The target is a SnoaL-like domain-containing protein.

Target sequence: MDSGIIDWAKFAEEWQSAWNAHDLERLLDHFHEDIVFTSPVAAGLLPKTEGYIRGKESLRAYWSKGLQHIPDLHFTVERIFAGLNILVIQYRNQKNIVVSEVLIFSDVKVREGHGTYPPDETNPAGTRP

Starting binder sequence: GVDLDEFRRDAEAILRRFARARRRRGSSLREALRAVRRMLRAFFYKYDDPDLVFAFVQIVQLYIDGRDTSAGISPELARELHDYVLIPFQ

Co-folded model of the target and the binder:
């Protein structure tokens, strides 16, 4: 057992519930103030970030715009994989695309997050624009 | 700050390029998306602001709704470009 205070299944259920409620504050309460989040989508849409969103305020702003533009955003968790202070959540989004989010924990909060996508060339998120 | 007429012209240039690629090359969606990929990167680099991403989407929406036809792009093709740009915002 790692830290013994993170129930991975309950975390994944809360993560899914917060996203599907479009409740960013519930979600972000699990994240450190100095979170580093990476995404190939961010690299394409905000090239000067090079795909790195640093700090909770910046992440809140980025994800808030995502929810505004995708009002039918809905995630269905299919599998989780747990490692040493690491959780991978494999889910399907509202367009039925498989996505994996890699979460790295420190002090029971997320320190790093990484959105990952299948590298299929017809999948815009798996190939940079 | 941002010159909104220039922004719109830059956005519409992308739409025209996409439509032209679809007509000239036998309708390959993949090739049309590749044809505008570099322009999209340059556009988002120039207008590096989350609010301007939203403004770009609204411009494309006018073409999806048929409220602007000046770029010569069908509503269906405009939607394909729209979906490509916004998938997924995570």
């Amino acid at each position: 057992m790692d830290s013994g205070i993170i129930d991975w299944a309950k975390f994944a259920e809360e993560w899914q519930s917060a996203w599907n409620a479009h409740d960013l504050e519930r979600l972000l309460d699990h994240f450190h103030e100095d979170i580093v989040f990476t995404s190939p989508v961010a690299a394409g849409l905000l090239p000067k970030t090079e795909g790195y969103i640093r700090g909770k305020e910046s992440l809140r702003a980025y994800w808030s715009k995502g929810l505004q533009h995708i009002p039918d955003l809905h995630f269905t968790v299919e599998r989780i994989f747990a490692g040493l202070n690491i959780l991978v959540i494999q889910y399907r989004n509202q367009k039925n695309i498989v996505v994996s989010e890699v979460l790295i924990f420190s002090d029971v909060k997320v320190r790093e997050g990484h959105g990952t996508y299948p590298p299929d060339e017809t999948n815009p998120a798996g190939t940079r624009p | 700050g941002v010159d909104l007429d220039e922004f719109r012209r830059d956005a519409e240039a992308i739409l025209r390029r996409f439509a032209r690629a679809r007509r000239r090359r036998g309708s390959s969606l993949r090739e049309a998306l590749r044809a505008v990929r570099r322009m999209l990167r340059a556009f988002f680099y120039k207008y590096d602001d989350p609010d301007l991403v939203f403004a770009f989407v609204q411009i494309v929406q006018l073409y999806i709704d048929g409220r602007d036809t000046s770029a010569g792009i069908s509503p269906e093709l405009a939607r394909e470009l729209h979906d490509y740009v916004l998938i997924p915002f995570q």

All structures and binding outcomes described here are computed predictions, and none has been measured in an experiment.

With P50R, predicted binding weakens relative to the starting design. The binder's P50, in helix 3, rests against target L46, whereas the arginine variant cannot be placed on the target with confidence, so its contacts are unknown. A long, positively charged side chain may be a poor match for a site with a leucine and the nearby positive charge of target K65. The starting design remains the parent, the design on which the next variant is built.

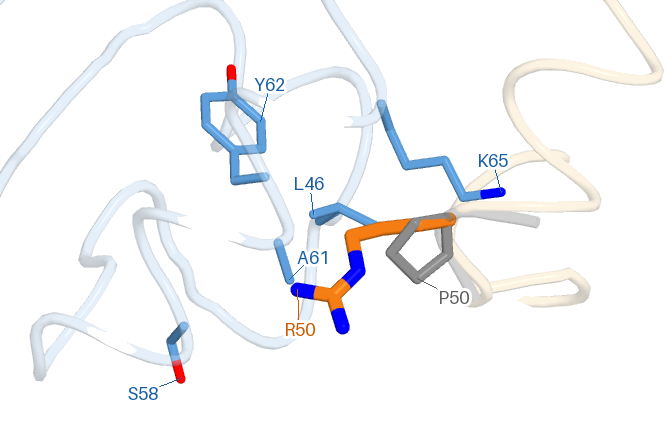
Close-up of P50R, with the old side chain in gray, the new one in orange, and target residues L46, S58, A61, Y62 and K65 in blue. In every panel, a dashed line is a polar contact in that particular model; the text goes by what most predictions agree on, which may be fewer bonds.

I87G seems to enhance predicted affinity. In the parent, I87 lies in the binder's C-terminal loop and leans on target K95. Glycine gives up that contact and makes a backbone hydrogen bond to target N93. Further along the loop, binder P88 gains contact with target I97, while binder Q90 loses a backbone hydrogen bond to target S39. Removing a bulky, branched side chain plausibly lets the loop settle into a better position. I87G is carried forward.

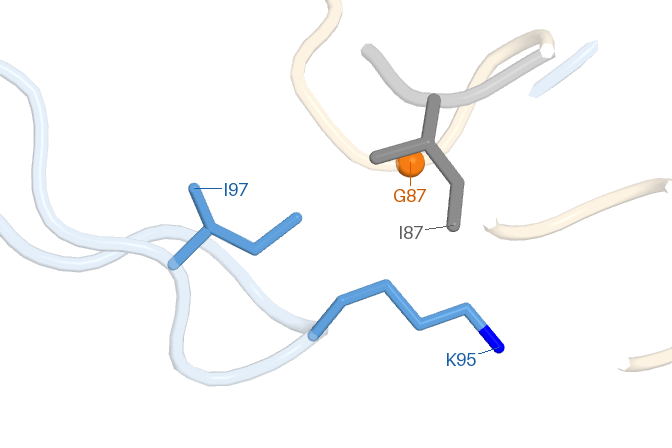
Close-up of I87G with target residues K95 and I97.

As a variant of this new parent, F89R is predicted to be a far weaker binder. F89, also in the binder's terminal loop, sits among target Y62, W63, G66 and I70, and with arginine there the model finds no reliable binding arrangement. The likely reason is that this aromatic and aliphatic pocket suits a nonpolar ring and offers little to compensate a charged group for leaving water. F89 stays.

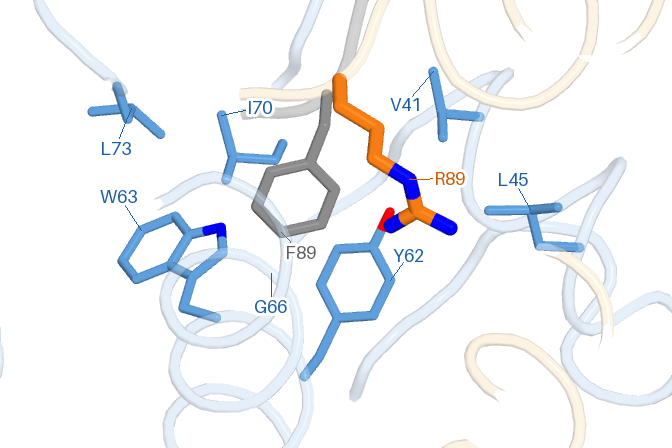
Close-up of F89R among target residues including Y62, W63, G66 and I70.

The binder with Q58S is expected to bind the target about as avidly as the parent. Q58, in helix 3, only grazes target H69. Serine forms a hydrogen bond to that histidine, and binder F54 gains a backbone hydrogen bond to it as well. The new bonds bring no clear benefit, perhaps because they replace similar bonds to water. The mutation is not kept.

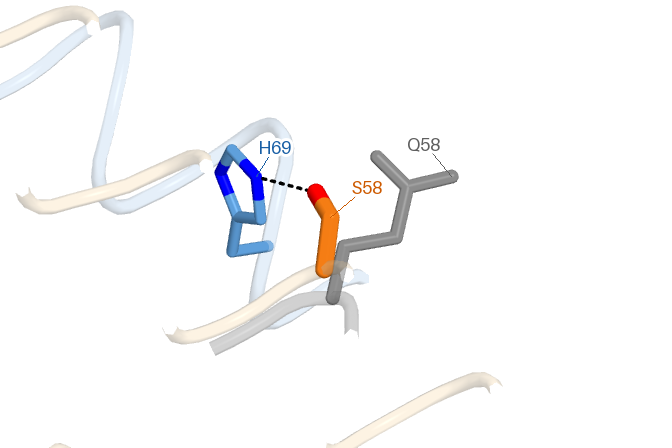
Close-up of Q58S beside target residue H69.

The Q90P variant is predicted to associate with the target more readily than the parent. Q90, the binder's last residue, lies against target F75 and Y91. Proline nestles among target W19, F37, W63 and F75 and makes backbone hydrogen bonds to target S39 and Y62. Its compact, nonpolar ring probably suits this aromatic pocket better than a polar amide does, and its restricted backbone may help hold the hydrogen bonds in place. Q90P joins I87G in the parent.

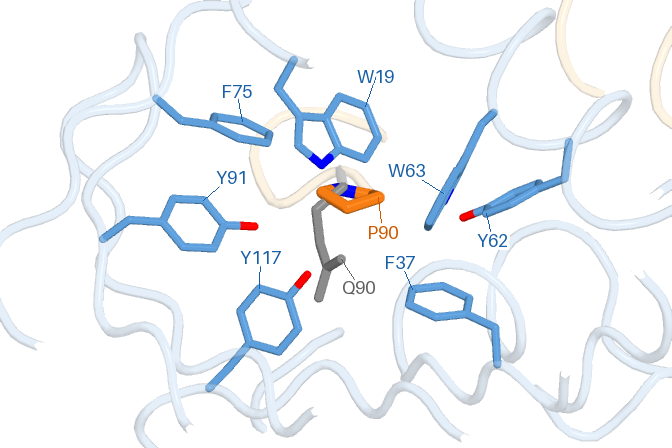
Close-up of Q90P among target residues including W19, F37, Y62, W63 and F75.

With P90I, modelled binding weakens. Isoleucine still touches target W19, W63 and F75 and keeps the backbone hydrogen bond to S39, but it lacks proline's contact with target F37 and the bond to Y62. Binder F89 also parts from target L73, although binder Q58 gains contact with target H69. Nonpolar character alone appears insufficient at the end of the chain, where proline's shape seems to matter too. The parent keeps P90.

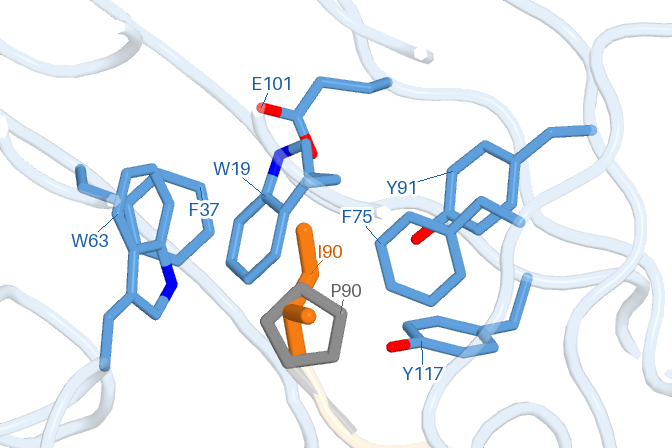
Close-up of P90I among target residues including W19, F37, W63 and F75.

R30S seems to leave predicted affinity intact. In helix 2 of the binder, R30 forms a salt bridge with target E121 and lies against T122, while the short serine hardly reaches either. Losing the ion pair has little apparent cost, which suggests that it adds little net stability, as is common for salt bridges open to solvent. The parent is unchanged.

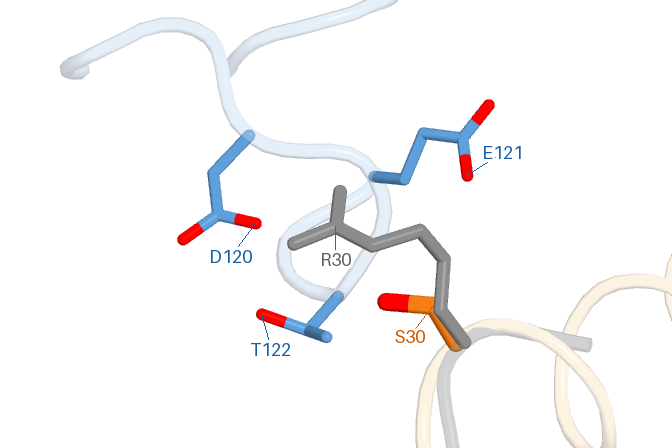
Close-up of R30S with target residues D120, E121 and T122.

Compared with the parent, F44Y is computed to be a much weaker binder. F44, in binder helix 2, covers target L45 and P47, and tyrosine touches the same residues. The only contact lost is elsewhere, between binder P90 and target F37, so the contacts do not explain so large a drop. One possibility is that the added hydroxyl is poorly accommodated against this nonpolar patch. F44 is retained.

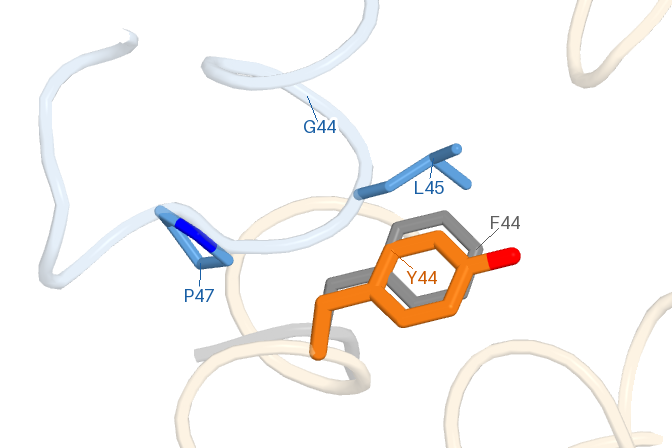
Close-up of F44Y with target residues G44, L45 and P47.

The binder with P50L should, by prediction, hold the target more avidly than the parent. Where proline touches target L46, leucine extends to target A61, Y62 and K65, and binder F54 gains contact with target L45. Leucine probably fills a nonpolar space that includes the hydrocarbon part of the lysine side chain, and replacing proline may also relax helix 3. Since arginine fares worse than proline here, extra reach seems to need the appropriate chemistry. P50L is carried forward.

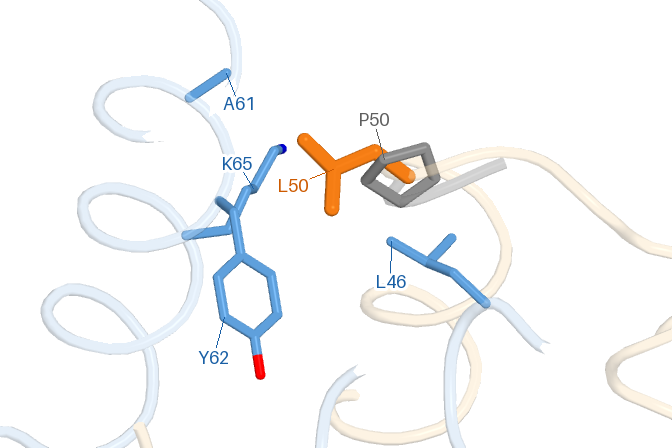
Close-up of P50L with target residues L46, A61, Y62 and K65.

The F54W variant is modelled as associating less readily than the parent. F54, in binder helix 3, lies across target L45, K65, G66 and H69, and tryptophan exchanges L45 for I70. Binder L50 and Q58 gain contacts with target L46 and H69, respectively, but binder V53 and V57 lose those same partners, and binder F89 separates from target W19. The larger ring may be displacing its neighbours from an arrangement that already fits. The parent keeps F54.

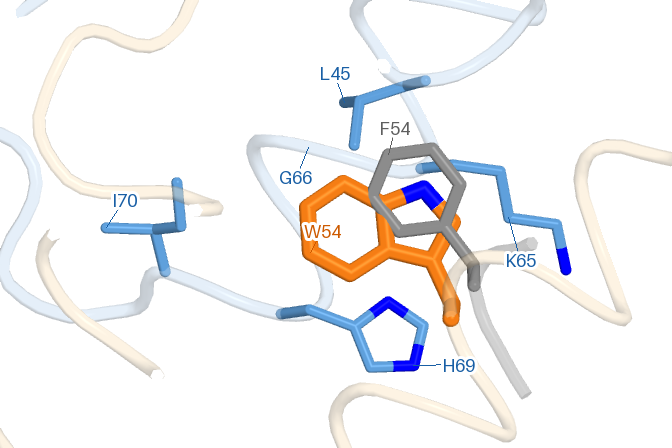
Close-up of F54W with target residues L45, K65, G66, H69 and I70.

With R30H, predicted binding holds steady. In the current parent, R30 pairs with the charge of target D120 and touches E121 and T122. Histidine stays against those last two target residues and replaces the salt bridge with a hydrogen bond to E121. As with serine, the result suggests that a full positive charge is dispensable here. The mutation is not adopted.

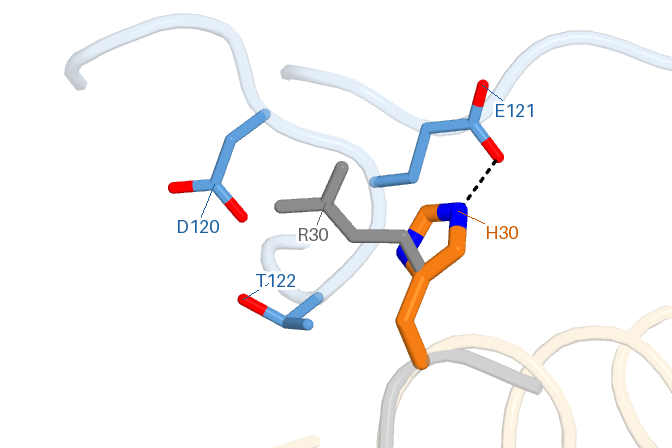
Close-up of R30H with target residues D120, E121 and T122.

D83Q appears to leave computed affinity about where it is. D83, in binder helix 4, rests against target K95 and forms a salt bridge with it, and glutamine keeps the contact without the charge pairing. Binder R79 is no longer close to the like charge of target K95, and binder P88 loses contact with target I97. Relief of that repulsion may offset the losses, or the salt bridge may simply be worth little. D83 stays.

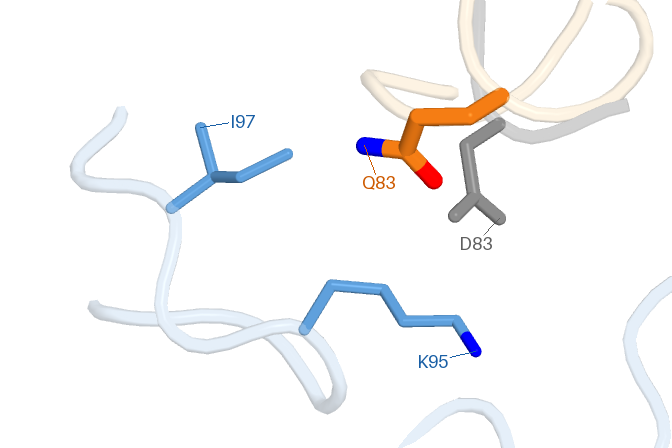
Close-up of D83Q with target residues K95 and I97.

As a variant of the parent, R34H is predicted to be about equally effective at binding. R34, in binder helix 2, makes a salt bridge with target E121, whereas histidine has no consistent contact with the target. This adds to the evidence that individual ion pairs with this acidic target loop contribute little. The parent retains R34.

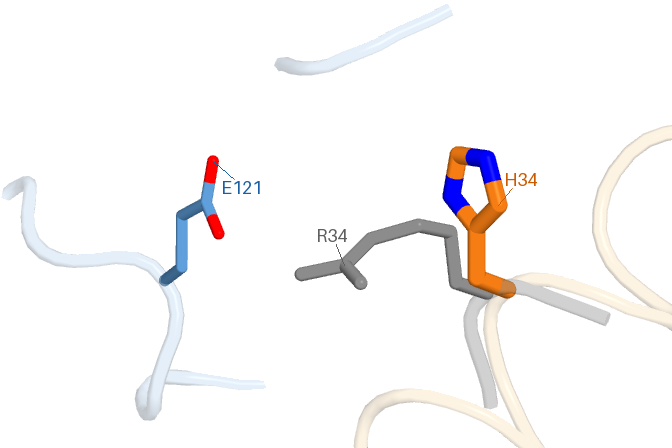
Close-up of R34H beside target residue E121.

The binder with P90Y is expected to bind far less avidly than the parent. Tyrosine keeps contact with target F75 but lies toward V99 and Y117, giving up proline's contacts with target W19, F37 and W63 and the backbone hydrogen bonds to S39 and Y62. Binder F89 gains target V41, while binder V53, F54 and V57 lose target L46, L45 and H69, respectively. The ring is probably too large for proline's place in the pocket, and the disturbance seems to spread to helix 3. P90 remains.

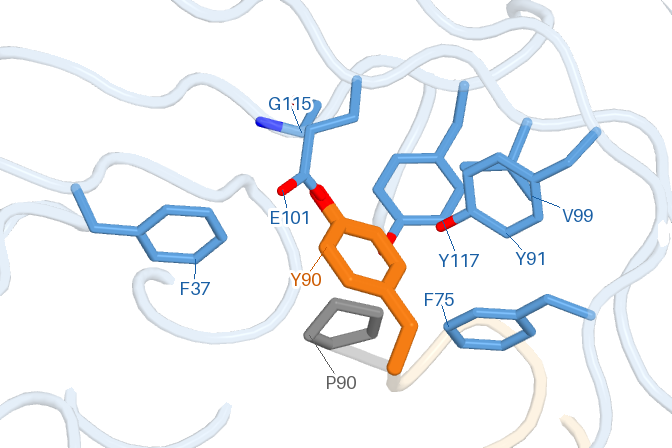
Close-up of P90Y among target residues including F37, F75, V99 and Y117.

The F44R variant is predicted to associate less readily than the parent. Arginine retains contact with target P47, lies against target G44 and hydrogen-bonds to its backbone, but loses phenylalanine's contact with target L45. Binder L33 and V53 also part from target T122 and L46, and the salt bridge from binder R34 to target E121 disappears. Together with F44Y, this suggests that the patch prefers a wholly nonpolar side chain, though it is unclear why tyrosine costs more. The mutation is set aside.

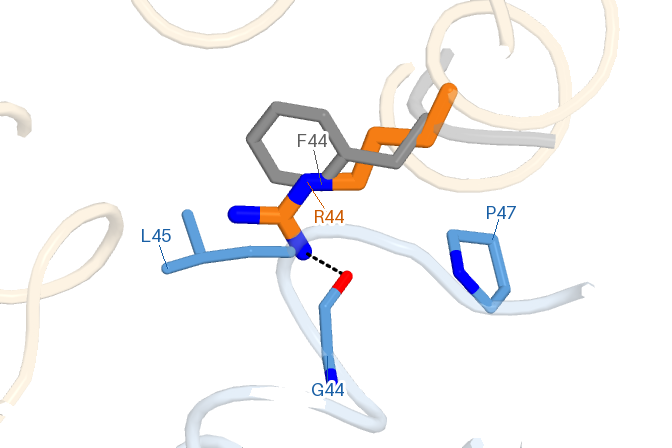
Close-up of F44R with target residues G44, L45 and P47.

With F89L, computed binding weakens sharply. In this parent, F89 touches target W19, Y62, W63, G66, I70 and L73, of which leucine reaches only Y62, G66 and I70. Binder G87 loses its backbone hydrogen bond to target N93, binder P88 trades target V41 for V99, and binder F54 leaves target L45. With both leucine and arginine faring so poorly, the pocket appears to need the size and flat aromatic face of phenylalanine as well as its nonpolar character. F89 is kept.

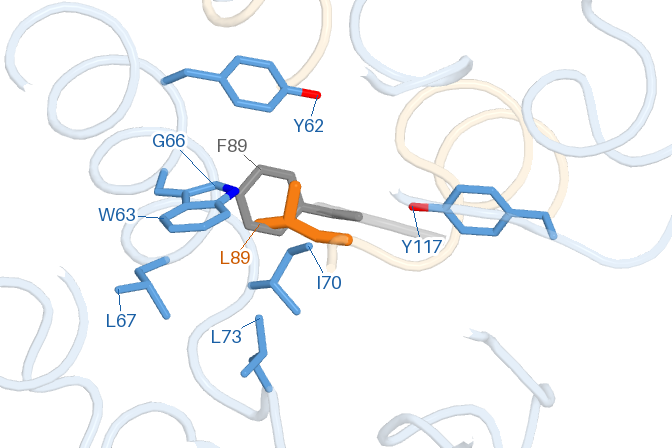
Close-up of F89L among target residues including Y62, W63, G66, I70 and L73.

G87A seems to preserve predicted affinity. Alanine keeps glycine's backbone hydrogen bond to target N93 and adds contact with target K95. Binder P88 gains target A125, while binder L33, V53 and F54 lose target T122, L46 and L45, respectively. Because a methyl group is tolerated, the advantage over isoleucine probably comes from small size more than from flexibility unique to glycine. The parent continues with G87.

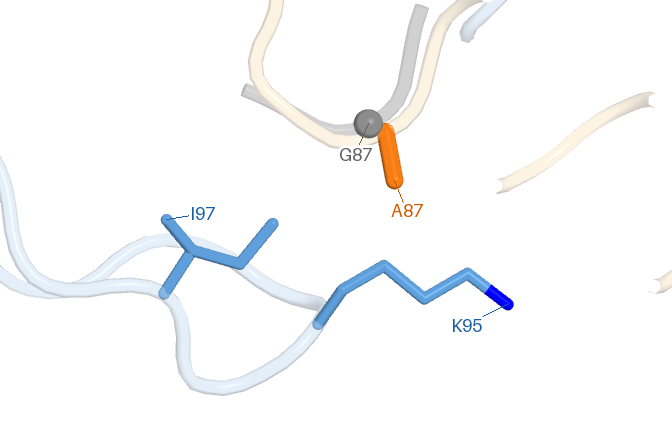
Close-up of G87A with target residues K95 and I97.

Set against the parent, V53A is predicted to be a stronger binder. V53, in binder helix 3, touches target L45 and L46, and alanine touches only L45. Around it, binder F44 gains target G44, binder L50 gains target L46, and binder D48 forms a salt bridge with target K48. Contacts from binder V57 to target H69 and from binder P88 to target I97 are lost. The smaller side chain may allow its neighbours to close in on this stretch of the target. V53A is carried forward.

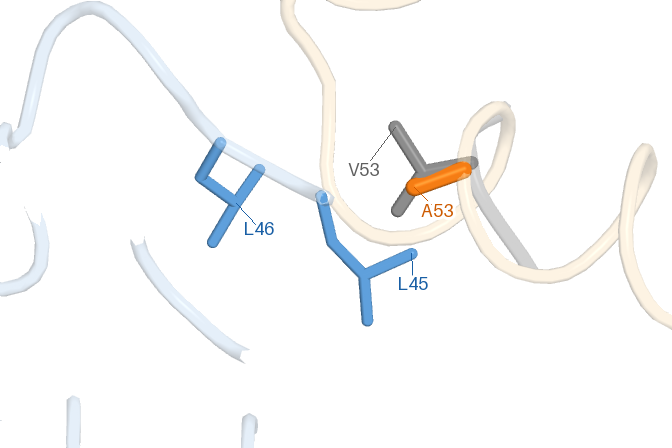
Close-up of V53A with target residues L45 and L46.

The binder with R30N is expected to bind about as avidly as the parent. Here R30 forms salt bridges with target D120 and E121 and rests against the latter, whereas asparagine touches only target T122. Like serine and histidine, it gives up the charge pairing at no clear cost, so this position appears permissive. The mutation is not kept.

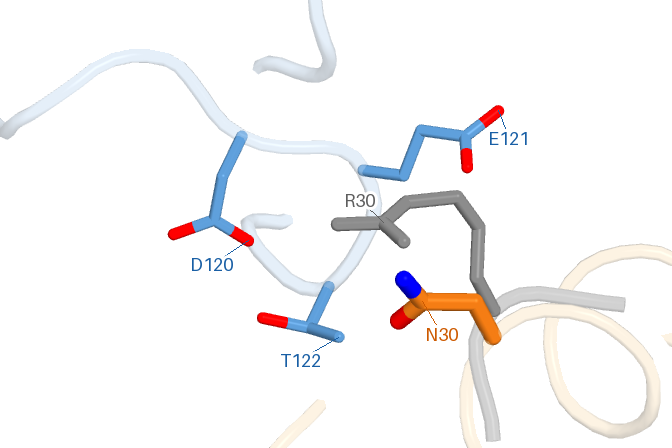
Close-up of R30N with target residues D120, E121 and T122.

The best design overall is P50L+V53A+I87G+Q90P. It is predicted to bind far better than the starting design, and its interface is modelled with confidence.

Final binder sequence: GVDLDEFRRDAEAILRRFARARRRRGSSLREALRAVRRMLRAFFYKYDDLDLAFAFVQIVQLYIDGRDTSAGISPELARELHDYVLGPFP

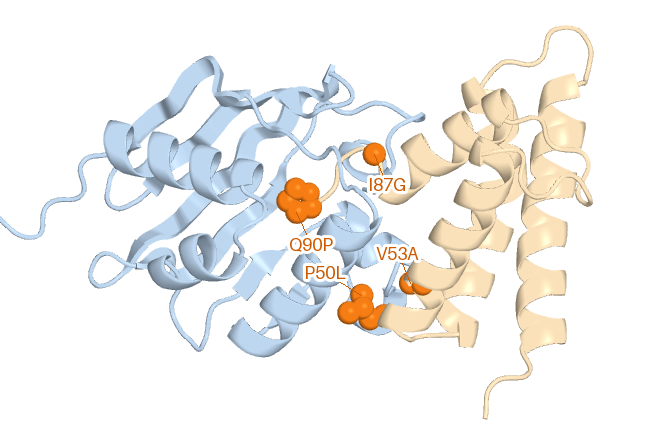
The whole final complex, with the target in pale blue, the binder in pale orange, and the side chains that differ from the start as orange spheres.

The predictions favor a binder whose C-terminal loop fits closely into the target's aromatic pocket. Binder position 89 does best as phenylalanine, against target W19, Y62, W63, G66, I70 and L73, and both leucine and arginine are heavily penalized. Position 90 does best as proline, which combines packing against target W19, F37, W63 and F75 with backbone hydrogen bonds to S39 and Y62. Glutamine and isoleucine are poorer there, and tyrosine is much poorer. Leading into the pocket, binder position 87 should be small, with either glycine or alanine allowing the backbone hydrogen bond to target N93 that isoleucine lacks.

The other favored feature is nonpolar packing of the appropriate size against target G44 to P47 and the target helix bearing A61, Y62, K65, G66 and H69. On the binder, this means phenylalanine at 44 in preference to tyrosine or arginine, leucine at 50 in preference to proline or arginine, alanine at 53 in preference to valine, and phenylalanine at 54 in preference to tryptophan. Polar or charged groups at 44 and 50 are best avoided, as is extra bulk at 53 and 54.

The polar contacts from binder positions 30, 34, 58 and 83 make little predicted difference when changed singly, although combined changes are untested. These positions offer some freedom, provided the fit of the terminal loop and the nonpolar packing of helices 2 and 3 are preserved.